A binder for this site on DNA gyrase faces a mixed chemical problem. Nonpolar side chains and exposed backbone lie among lysines, arginines and glutamates, so covering the surface means displacing water from groups with very different needs.

Target sequence: MNGITKQTRRQSYDGIRTRSGERCKLILETLGNRSMTVEEITDELVAAGHLKYYDRNFVAPRLTELKGAGVLEVVGKKPSKRTGKNTAVWAAVRR

Starting binder, a 94-residue miniprotein: SLDFLFEIFSPEQKRLYREAERAIKKGDDKGEIRAFRKLAKLASPKFRKIAEKNIRDYEKSLASKGEKELSGEDLLFDMWLLVQKSAHQEKLNQ

Predicted complex (target, then binder):
């Protein structure tokens, strides 16, 4: 019986339930000073080879976390090319 | 590069972040730890406790000849994010 899952093996050391910030750092590097939807950020991570396939869940929870830290904010909405529904546009908070 | 984030850094965060960066670049382990501890002091008790544990774990990894889980650069980002979370939470509580 393999009691250890990939999740357990990759647990963050910081104890506040963030794994290490690795995904947050990558997302911020990808976003830069631009304004992007979760879909656009995810597409760029795939195109850059950081993800093997489109996985929204790599990105969306990290955007919420970074908003909660005052690092990112929603600056608008625009129609999703995938669903047609309005989706949030994210950007770094400016001082 | 994460330079665009410096617009949201407080003056103290920016100074200490740069201090840590310089120590990491030089391979100055003691300088890294000093800068990380200064960053941790910017956080409220809750976040500071977490930050200090992370620093202790990093110190152990530097003394160990085993596999290193985290680079100085990765810890620096994690430390800054903890401090930023702490500062933002205090701002929201006012």
């Amino acid at each position: 019986m393999n009691g250890i899952t990939k999740q357990t093996r990759r647990q963050s050391y910081d104890g506040i339930r963030t794994r290490s910030g690795e995904r947050c750092k990558l997302i911020l590097e990808t976003l830069g000073n631009r304004s992007m939807t979760v879909e656009e950020i995810t597409d760029e991570l795939v195109a850059a080879g950081h993800l093997k396939y489109y996985d929204r869940n790599f990105v969306a929870p990290r955007l919420t976390e970074l908003k909660g830290a005052g690092v990112l904010e929603v600056v608008g909405k625009k129609p999703s090319k995938r669903t047609g529904k309005n989706t949030a546009v994210w950007a770094a908070v400016r001082r | 590069s994460l330079d665009f984030l410096f617009e949201i850094f407080s003056p103290e965060q920016k100074r200490l972040y740069r201090e840590a960066e310089r120590a990491i670049k030089k391979g100055d382990d003691k300088g890294e730890i000093r800068a990380f501890r200064k960053l941790a002091k910017l956080a409220s008790p809750k976040f500071r406790k977490i930050a200090e544990k992370n620093i202790r774990d990093y110190e152990k990894s530097l003394a160990s000849k085993g596999e290193k889980e985290l680079s100085g650069e990765d810890l620096l980002f994690d430390m800054w994010l903890l401090v930023q979370k702490s500062a933002h939470q205090e701002k929201l509580n006012q």

Every structure and binding outcome here is a computed prediction, and none comes from an experiment. The binder meets the target mainly through its N-terminal segment, including helix 1, and through helix 5. Each design makes one mutation in the parent, meaning the best binder so far, and is compared with it. Residues belong to the binder unless identified as the target's.

Should valine in place of Ile8 go into the affinity-maturation round?

Prediction: No; it seems to undermine binding. In helix 1, Ile8 rests against target Val71 and Val93 and makes a backbone hydrogen bond to target Arg95. Valine, one carbon smaller, only grazes target Val93 and Arg95. The binder shifts, and Glu7 and Phe9 also lose their backbone bonds to that arginine.

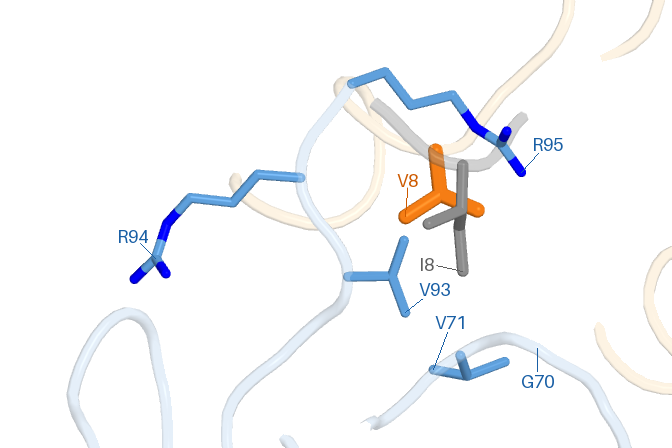
Valine in place of Ile8, with the old side chain gray, the new one orange and target residues, including Val71, Val93 and Arg95, blue. In every panel, a dashed line is a polar contact in that particular model; the description keeps to bonds found in a majority of the models.

Which tag fits the design with aspartate in place of Glu7: better, worse or tie?

Prediction: Tie, so the parent stays. Glu7, in helix 1, has a backbone hydrogen bond to target Arg95, while aspartate makes only glancing contact there. That bond may contribute little.

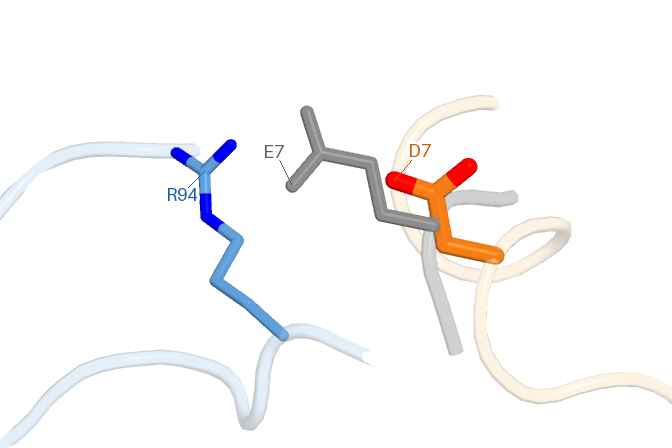
Aspartate in place of Glu7, beside target Arg94.

Does serine in place of His88 impair binding to the target?

Prediction: Yes, severely. His88 in helix 5 lies against target Ala69 and Gly70. Serine still touches the alanine and hydrogen-bonds to the backbone of target Gly68, Ala69 and Gly70. However, the binder moves, breaking the bonds from Phe9 to target Arg95 and from Gln84 to target Ala69. The new bonds apparently cannot repay the loss of the ring and the original fit.

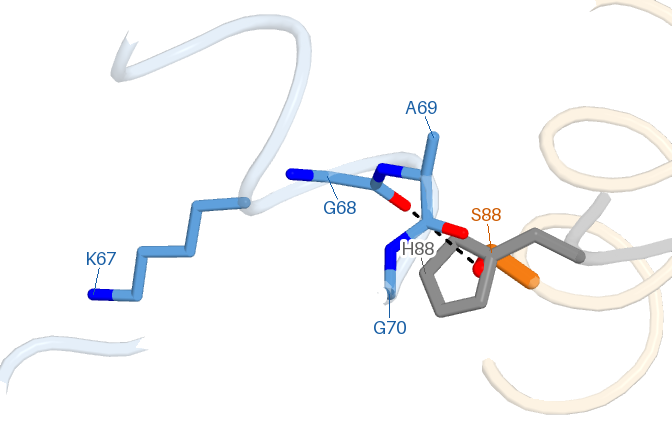
Serine in place of His88, with target Lys67 through Gly70.

Is the interaction likely to be reinforced by lysine in place of Ile50?

Prediction: No, it is likely left as is, and the parent stands. Neither side chain makes lasting contact with the target from this helix 4 position, although the binder settles somewhat differently.

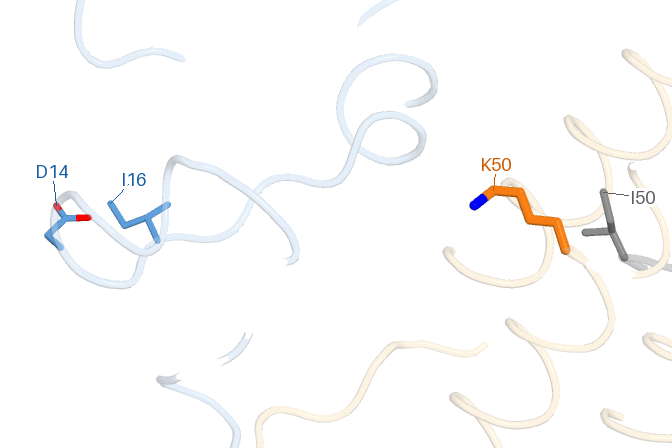
Lysine in place of Ile50, with target Asp14 and Ile16.

Proline in place of Glu7: keep or toss, binding-wise?

Prediction: Keep; binding improves, and this design becomes the parent. Proline only brushes target Arg95, and the backbone bonds to that residue from positions 7 and 9 disappear. The contacts do not explain the gain. Proline restricts the backbone, so it may favor a useful shape in helix 1, which aspartate would not enforce.

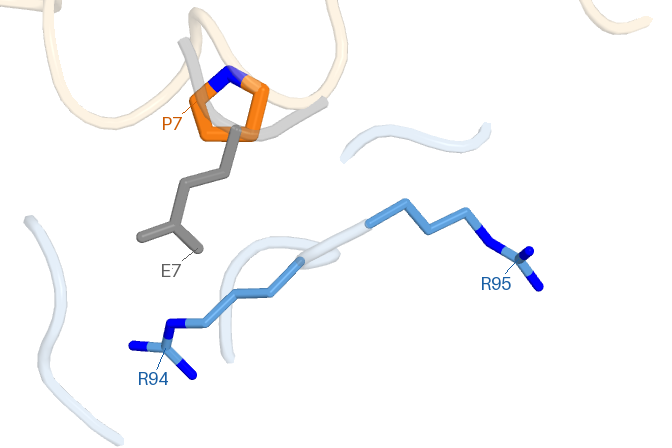
Proline in place of Glu7, near target Arg94 and Arg95.

What is the effect on binding of alanine in place of Leu75?

Prediction: Positive. Neither residue has a steady target contact from this spot in helix 5. Elsewhere, Asp74 loses a salt bridge to target Arg19 and Leu81 leaves target Cys24, so the contacts offer no clear reason for the improvement. The parent now carries both Pro7 and Ala75.

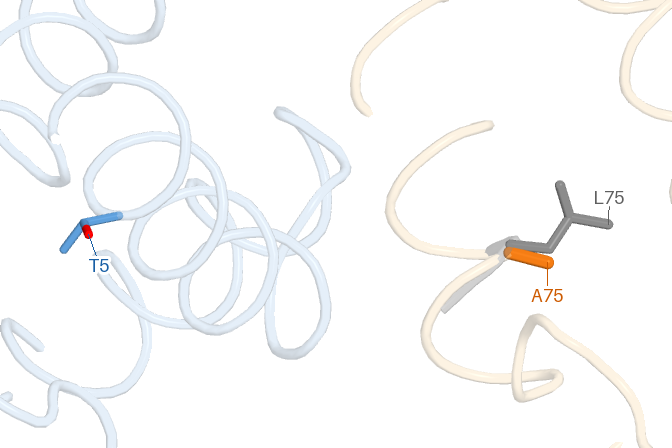
Alanine in place of Leu75, with target Thr5.

Should glutamine in place of Ile8 be taken into affinity maturation?

Prediction: No; it seems to weaken binding. Isoleucine sits against target Val71 and Val93. Glutamine hydrogen-bonds to the backbone of both but packs against only the first. Leu5 also loses contact with target Leu28, and Gln84 its bond to target Ala69. A polar amide seems a poor exchange for hydrocarbon beside two valines.

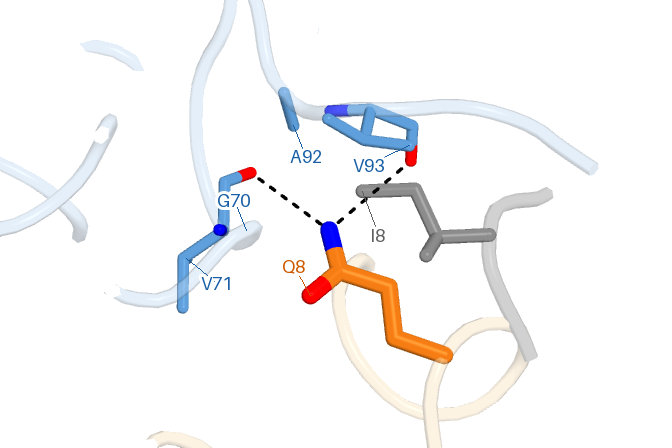
Glutamine in place of Ile8, with target Gly70, Val71, Ala92 and Val93.

Is the design with lysine in place of Ile8 better, worse or a tie?

Prediction: Worse, by a wide margin. Lysine keeps isoleucine's contact with target Val93 but gives up target Val71. Its flexible, charged chain probably cannot fill this nonpolar space as a branched hydrocarbon does.

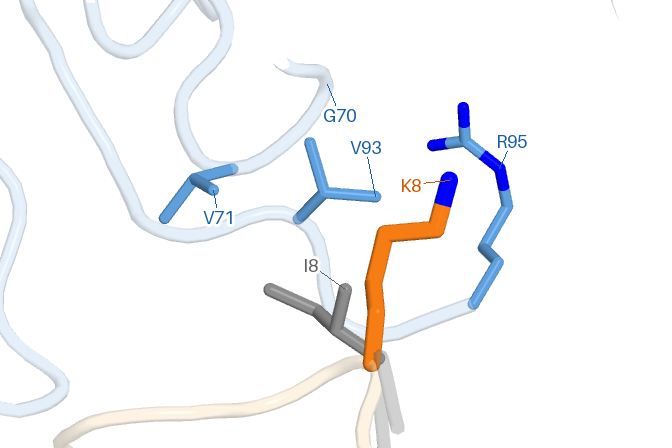
Lysine in place of Ile8, with target Gly70, Val71, Val93 and Arg95.

Does asparagine in place of Asp74 impair binding?

Prediction: No; binding is left about the same, and the parent is retained. Asp74 in helix 5 forms a salt bridge with target Lys25 but sits near the like charge of target Glu22. Neutral asparagine drops the bridge and instead touches and hydrogen-bonds to that glutamate. The loss and the gain plausibly cancel.

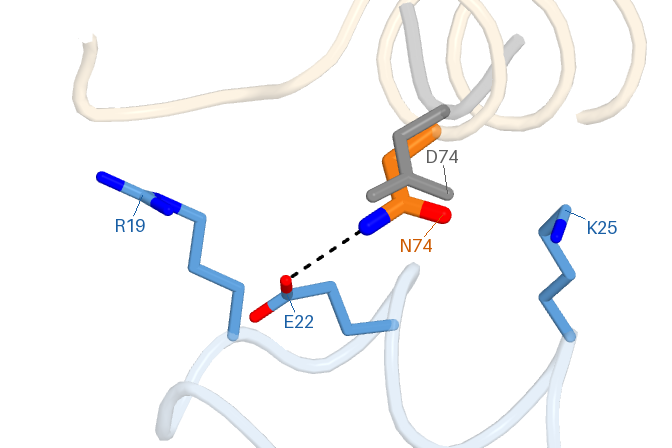
Asparagine in place of Asp74, with target Arg19, Glu22 and Lys25.

Is phenylalanine in place of Leu2 likely to reinforce the interaction?

Prediction: No, it likely undermines it. From the N-terminal loop, Leu2 nestles against target Lys25, Leu28 and Glu29. Phenylalanine holds the two charged residues but misses target Leu28, as Leu5 now does too. Both side chains are nonpolar, which suggests that shape matters here as well.

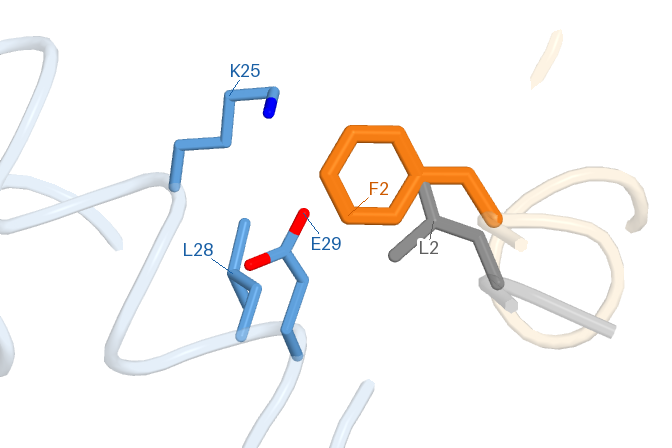
Phenylalanine in place of Leu2, with target Lys25, Leu28 and Glu29.

Asparagine in place of Phe4: keep or toss?

Prediction: Toss; binding worsens sharply. The Phe4 ring in helix 1 spans target Leu28, Gly32, Asn33 and Ala92, whereas asparagine just skims target Asn33. The binder repositions, and although Ile8 gains a backbone bond to target Arg95, Leu2, Leu81 and Lys85 each lose a packing contact. The ring appears to anchor more than its own neighborhood.

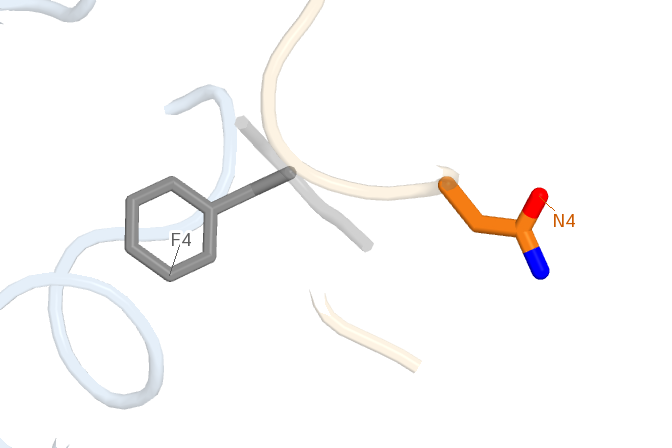
Asparagine in place of Phe4, with the parent overlaid on the new pose and no target residue within drawing range.

What is the effect of glycine in place of Ile8 on binding?

Prediction: Negative, and strongly so. Without a side chain, position 8 lets go of target Val71 and Val93. The pose changes, separating Leu2 from target Leu28 and Phe4 from target Asn33 and Ala92. Together with valine, glutamine and lysine, this suggests that the position needs both bulk and nonpolar character.

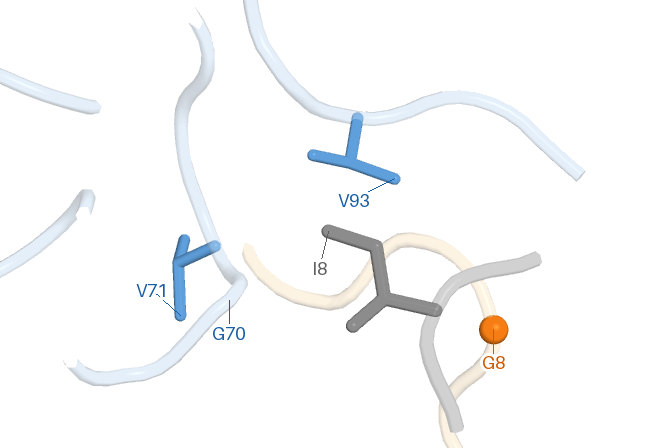
Glycine in place of Ile8, with target Gly70, Val71 and Val93.

Does tyrosine in place of Glu69 belong in the affinity-maturation round?

Prediction: Optional; binding seems unaffected, and the mutation is not carried forward. This loop glutamate hardly reaches target Glu22. Tyrosine leans on target Tyr13, and Leu81 regains target Cys24, yet the added contacts bring no evident benefit.

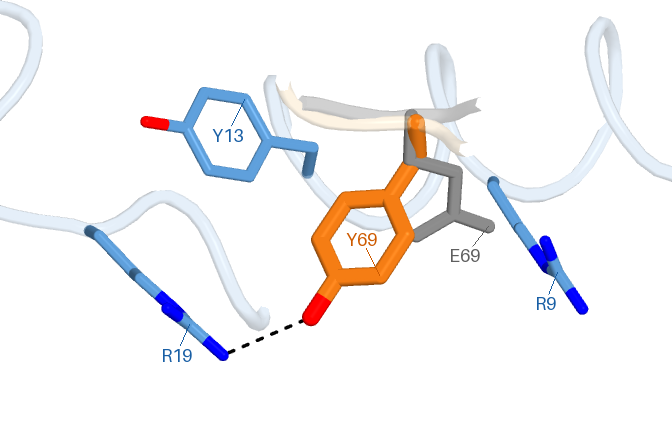
Tyrosine in place of Glu69, with the parent overlaid on the new pose near target Arg9, Tyr13 and Arg19.

Better, worse or tie: which describes tyrosine in place of Asp74?

Prediction: Worse. Tyrosine lies against target Glu22 and Lys25, replacing the salt bridge to that lysine. Asparagine loses the same bridge without penalty, so the trouble may be the ring's bulk or the lack of a compensating hydrogen bond.

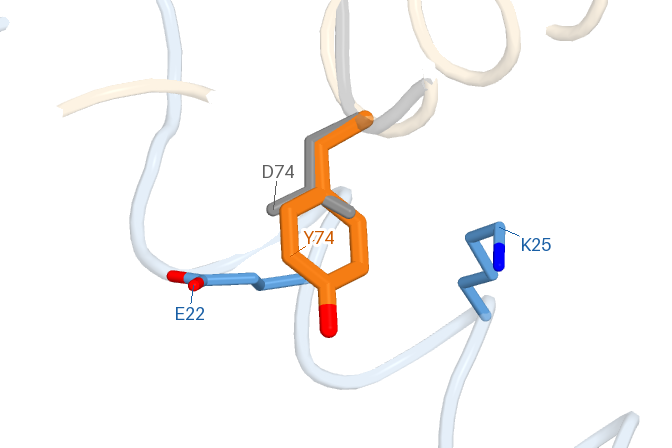
Tyrosine in place of Asp74, with the parent overlaid on the new pose beside target Glu22 and Lys25.

Is binding impaired by glutamine in place of Phe77?

Prediction: Yes, greatly. Phe77 in helix 5 covers target Gly21, Cys24, Lys25 and Leu28, and glutamine abandons the cysteine and leucine. As the binder shifts, Glu73 takes over the salt bridge to target Lys25 from Asp74, and Asp78 bonds to the backbone of target Gly21, but Leu2 and Leu81 each lose a contact. The new polar links seem no substitute for aromatic packing.

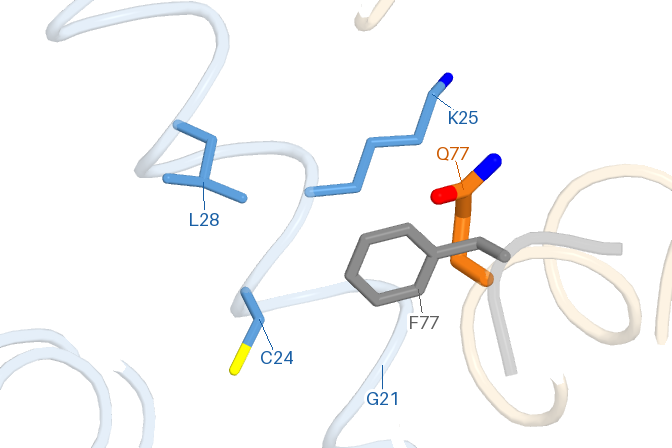
Glutamine in place of Phe77, with target Gly21, Cys24, Lys25 and Leu28.

Is the interaction likely to be strengthened by arginine in place of Asp78?

Prediction: No, it is likely weakened. Asp78 in helix 5 pairs with target Arg19. Reversing the charge removes that salt bridge, and the new arginine rests on target Gly21. The binder moves, giving Ser71 and Asp74 new contacts but parting Leu2, Leu70 and Asp74 from target Leu28, Arg19 and Lys25, respectively. The original pair probably helps to position the helix.

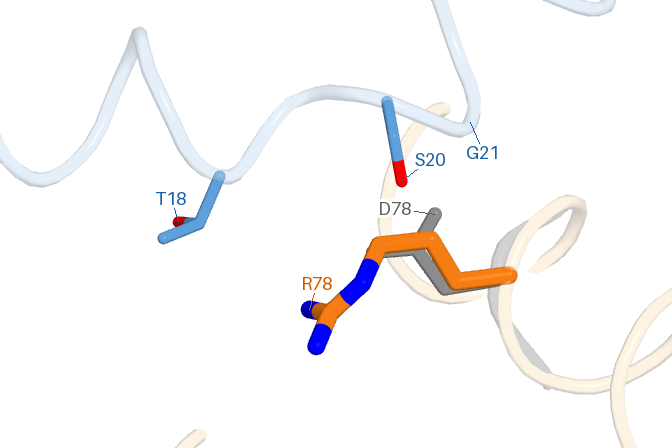
Arginine in place of Asp78, with the parent overlaid on the new pose near target Thr18, Ser20 and Gly21.

Glycine in place of Leu5: keep or toss, as far as binding goes?

Prediction: Toss; binding becomes much weaker. Leu5 touches target Leu28, while glycine finds no stable partner. In the altered pose, Phe6 reaches that leucine and Pro7 and Gln84 gain contacts, but Leu2 loses all three of its partners. Glycine may both remove nonpolar surface and loosen helix 1.

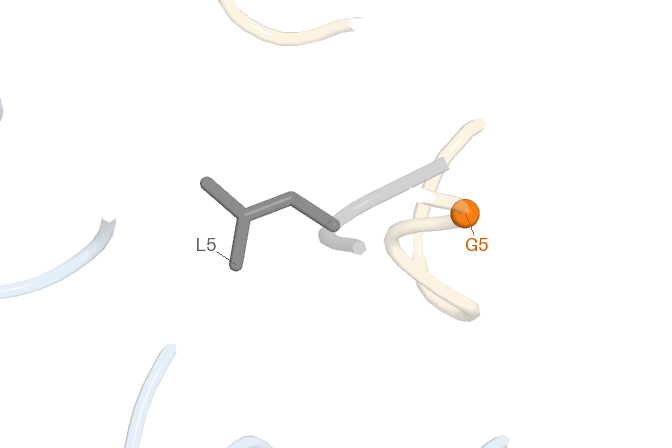
Glycine in place of Leu5, with the parent overlaid on the new pose and no target residue near enough to show.

How does glutamate in place of Lys91 affect binding?

Prediction: Negatively. Lys91 in helix 5 sits near the like charge of target Arg95, and glutamate turns this into a salt bridge. Leu81 gains target Cys24, while Leu70 loses target Arg19. These contacts do not readily explain the decline, and an appealing charge pair is no guarantee of improvement.

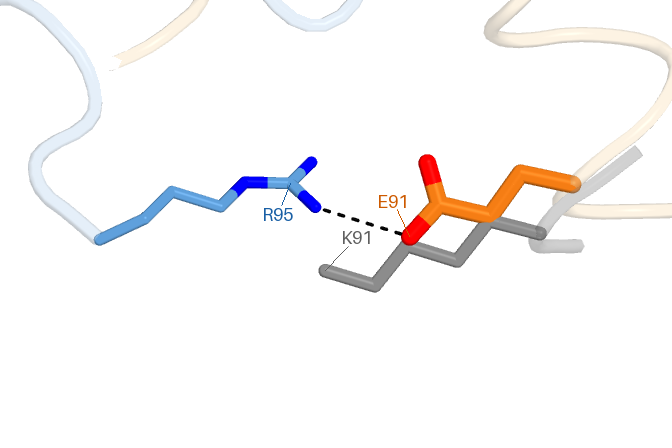
Glutamate in place of Lys91, beside target Arg95.

The best design overall carries proline in place of Glu7 and alanine in place of Leu75. It is predicted to bind better than the starting binder, and its interface is modelled with confidence.

Final sequence: SLDFLFPIFSPEQKRLYREAERAIKKGDDKGEIRAFRKLAKLASPKFRKIAEKNIRDYEKSLASKGEKELSGEDALFDMWLLVQKSAHQEKLNQ

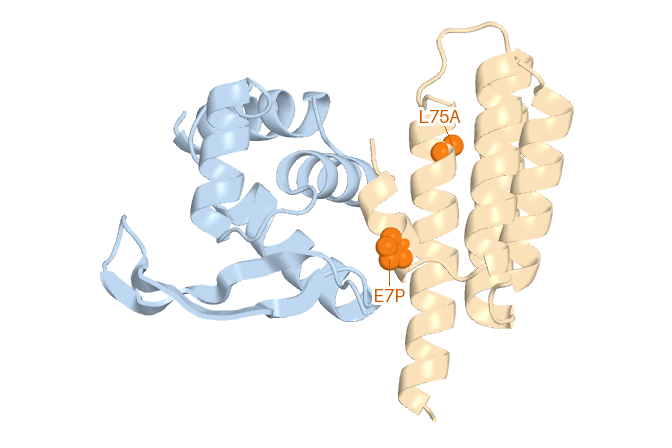
The whole final complex, with the target pale blue, the binder pale orange and the Pro7 and Ala75 side chains as orange spheres.

For this target, the predictions favor large, well-fitted nonpolar side chains. Leu2, Phe4, Leu5 and Phe77 gather around target Leu28, and Ile8 covers target Val71 and Val93. His88 is preferred to serine against target Ala69 and Gly70, and Asp78 to arginine opposite target Arg19. Position 74 accepts aspartate or asparagine more readily than tyrosine. Trp80, Leu81, Gln84 and Lys85 also line the modelled interface, though their preferences are untested.

The predictions argue against shrinking the nonpolar anchors or making them polar, putting phenylalanine at position 2, and reversing the charge at 78 or 91. They favor preserving the packing, even over new hydrogen bonds, and seeking gains beside the anchors, where Pro7 and Ala75 help while making little or no contact with the target.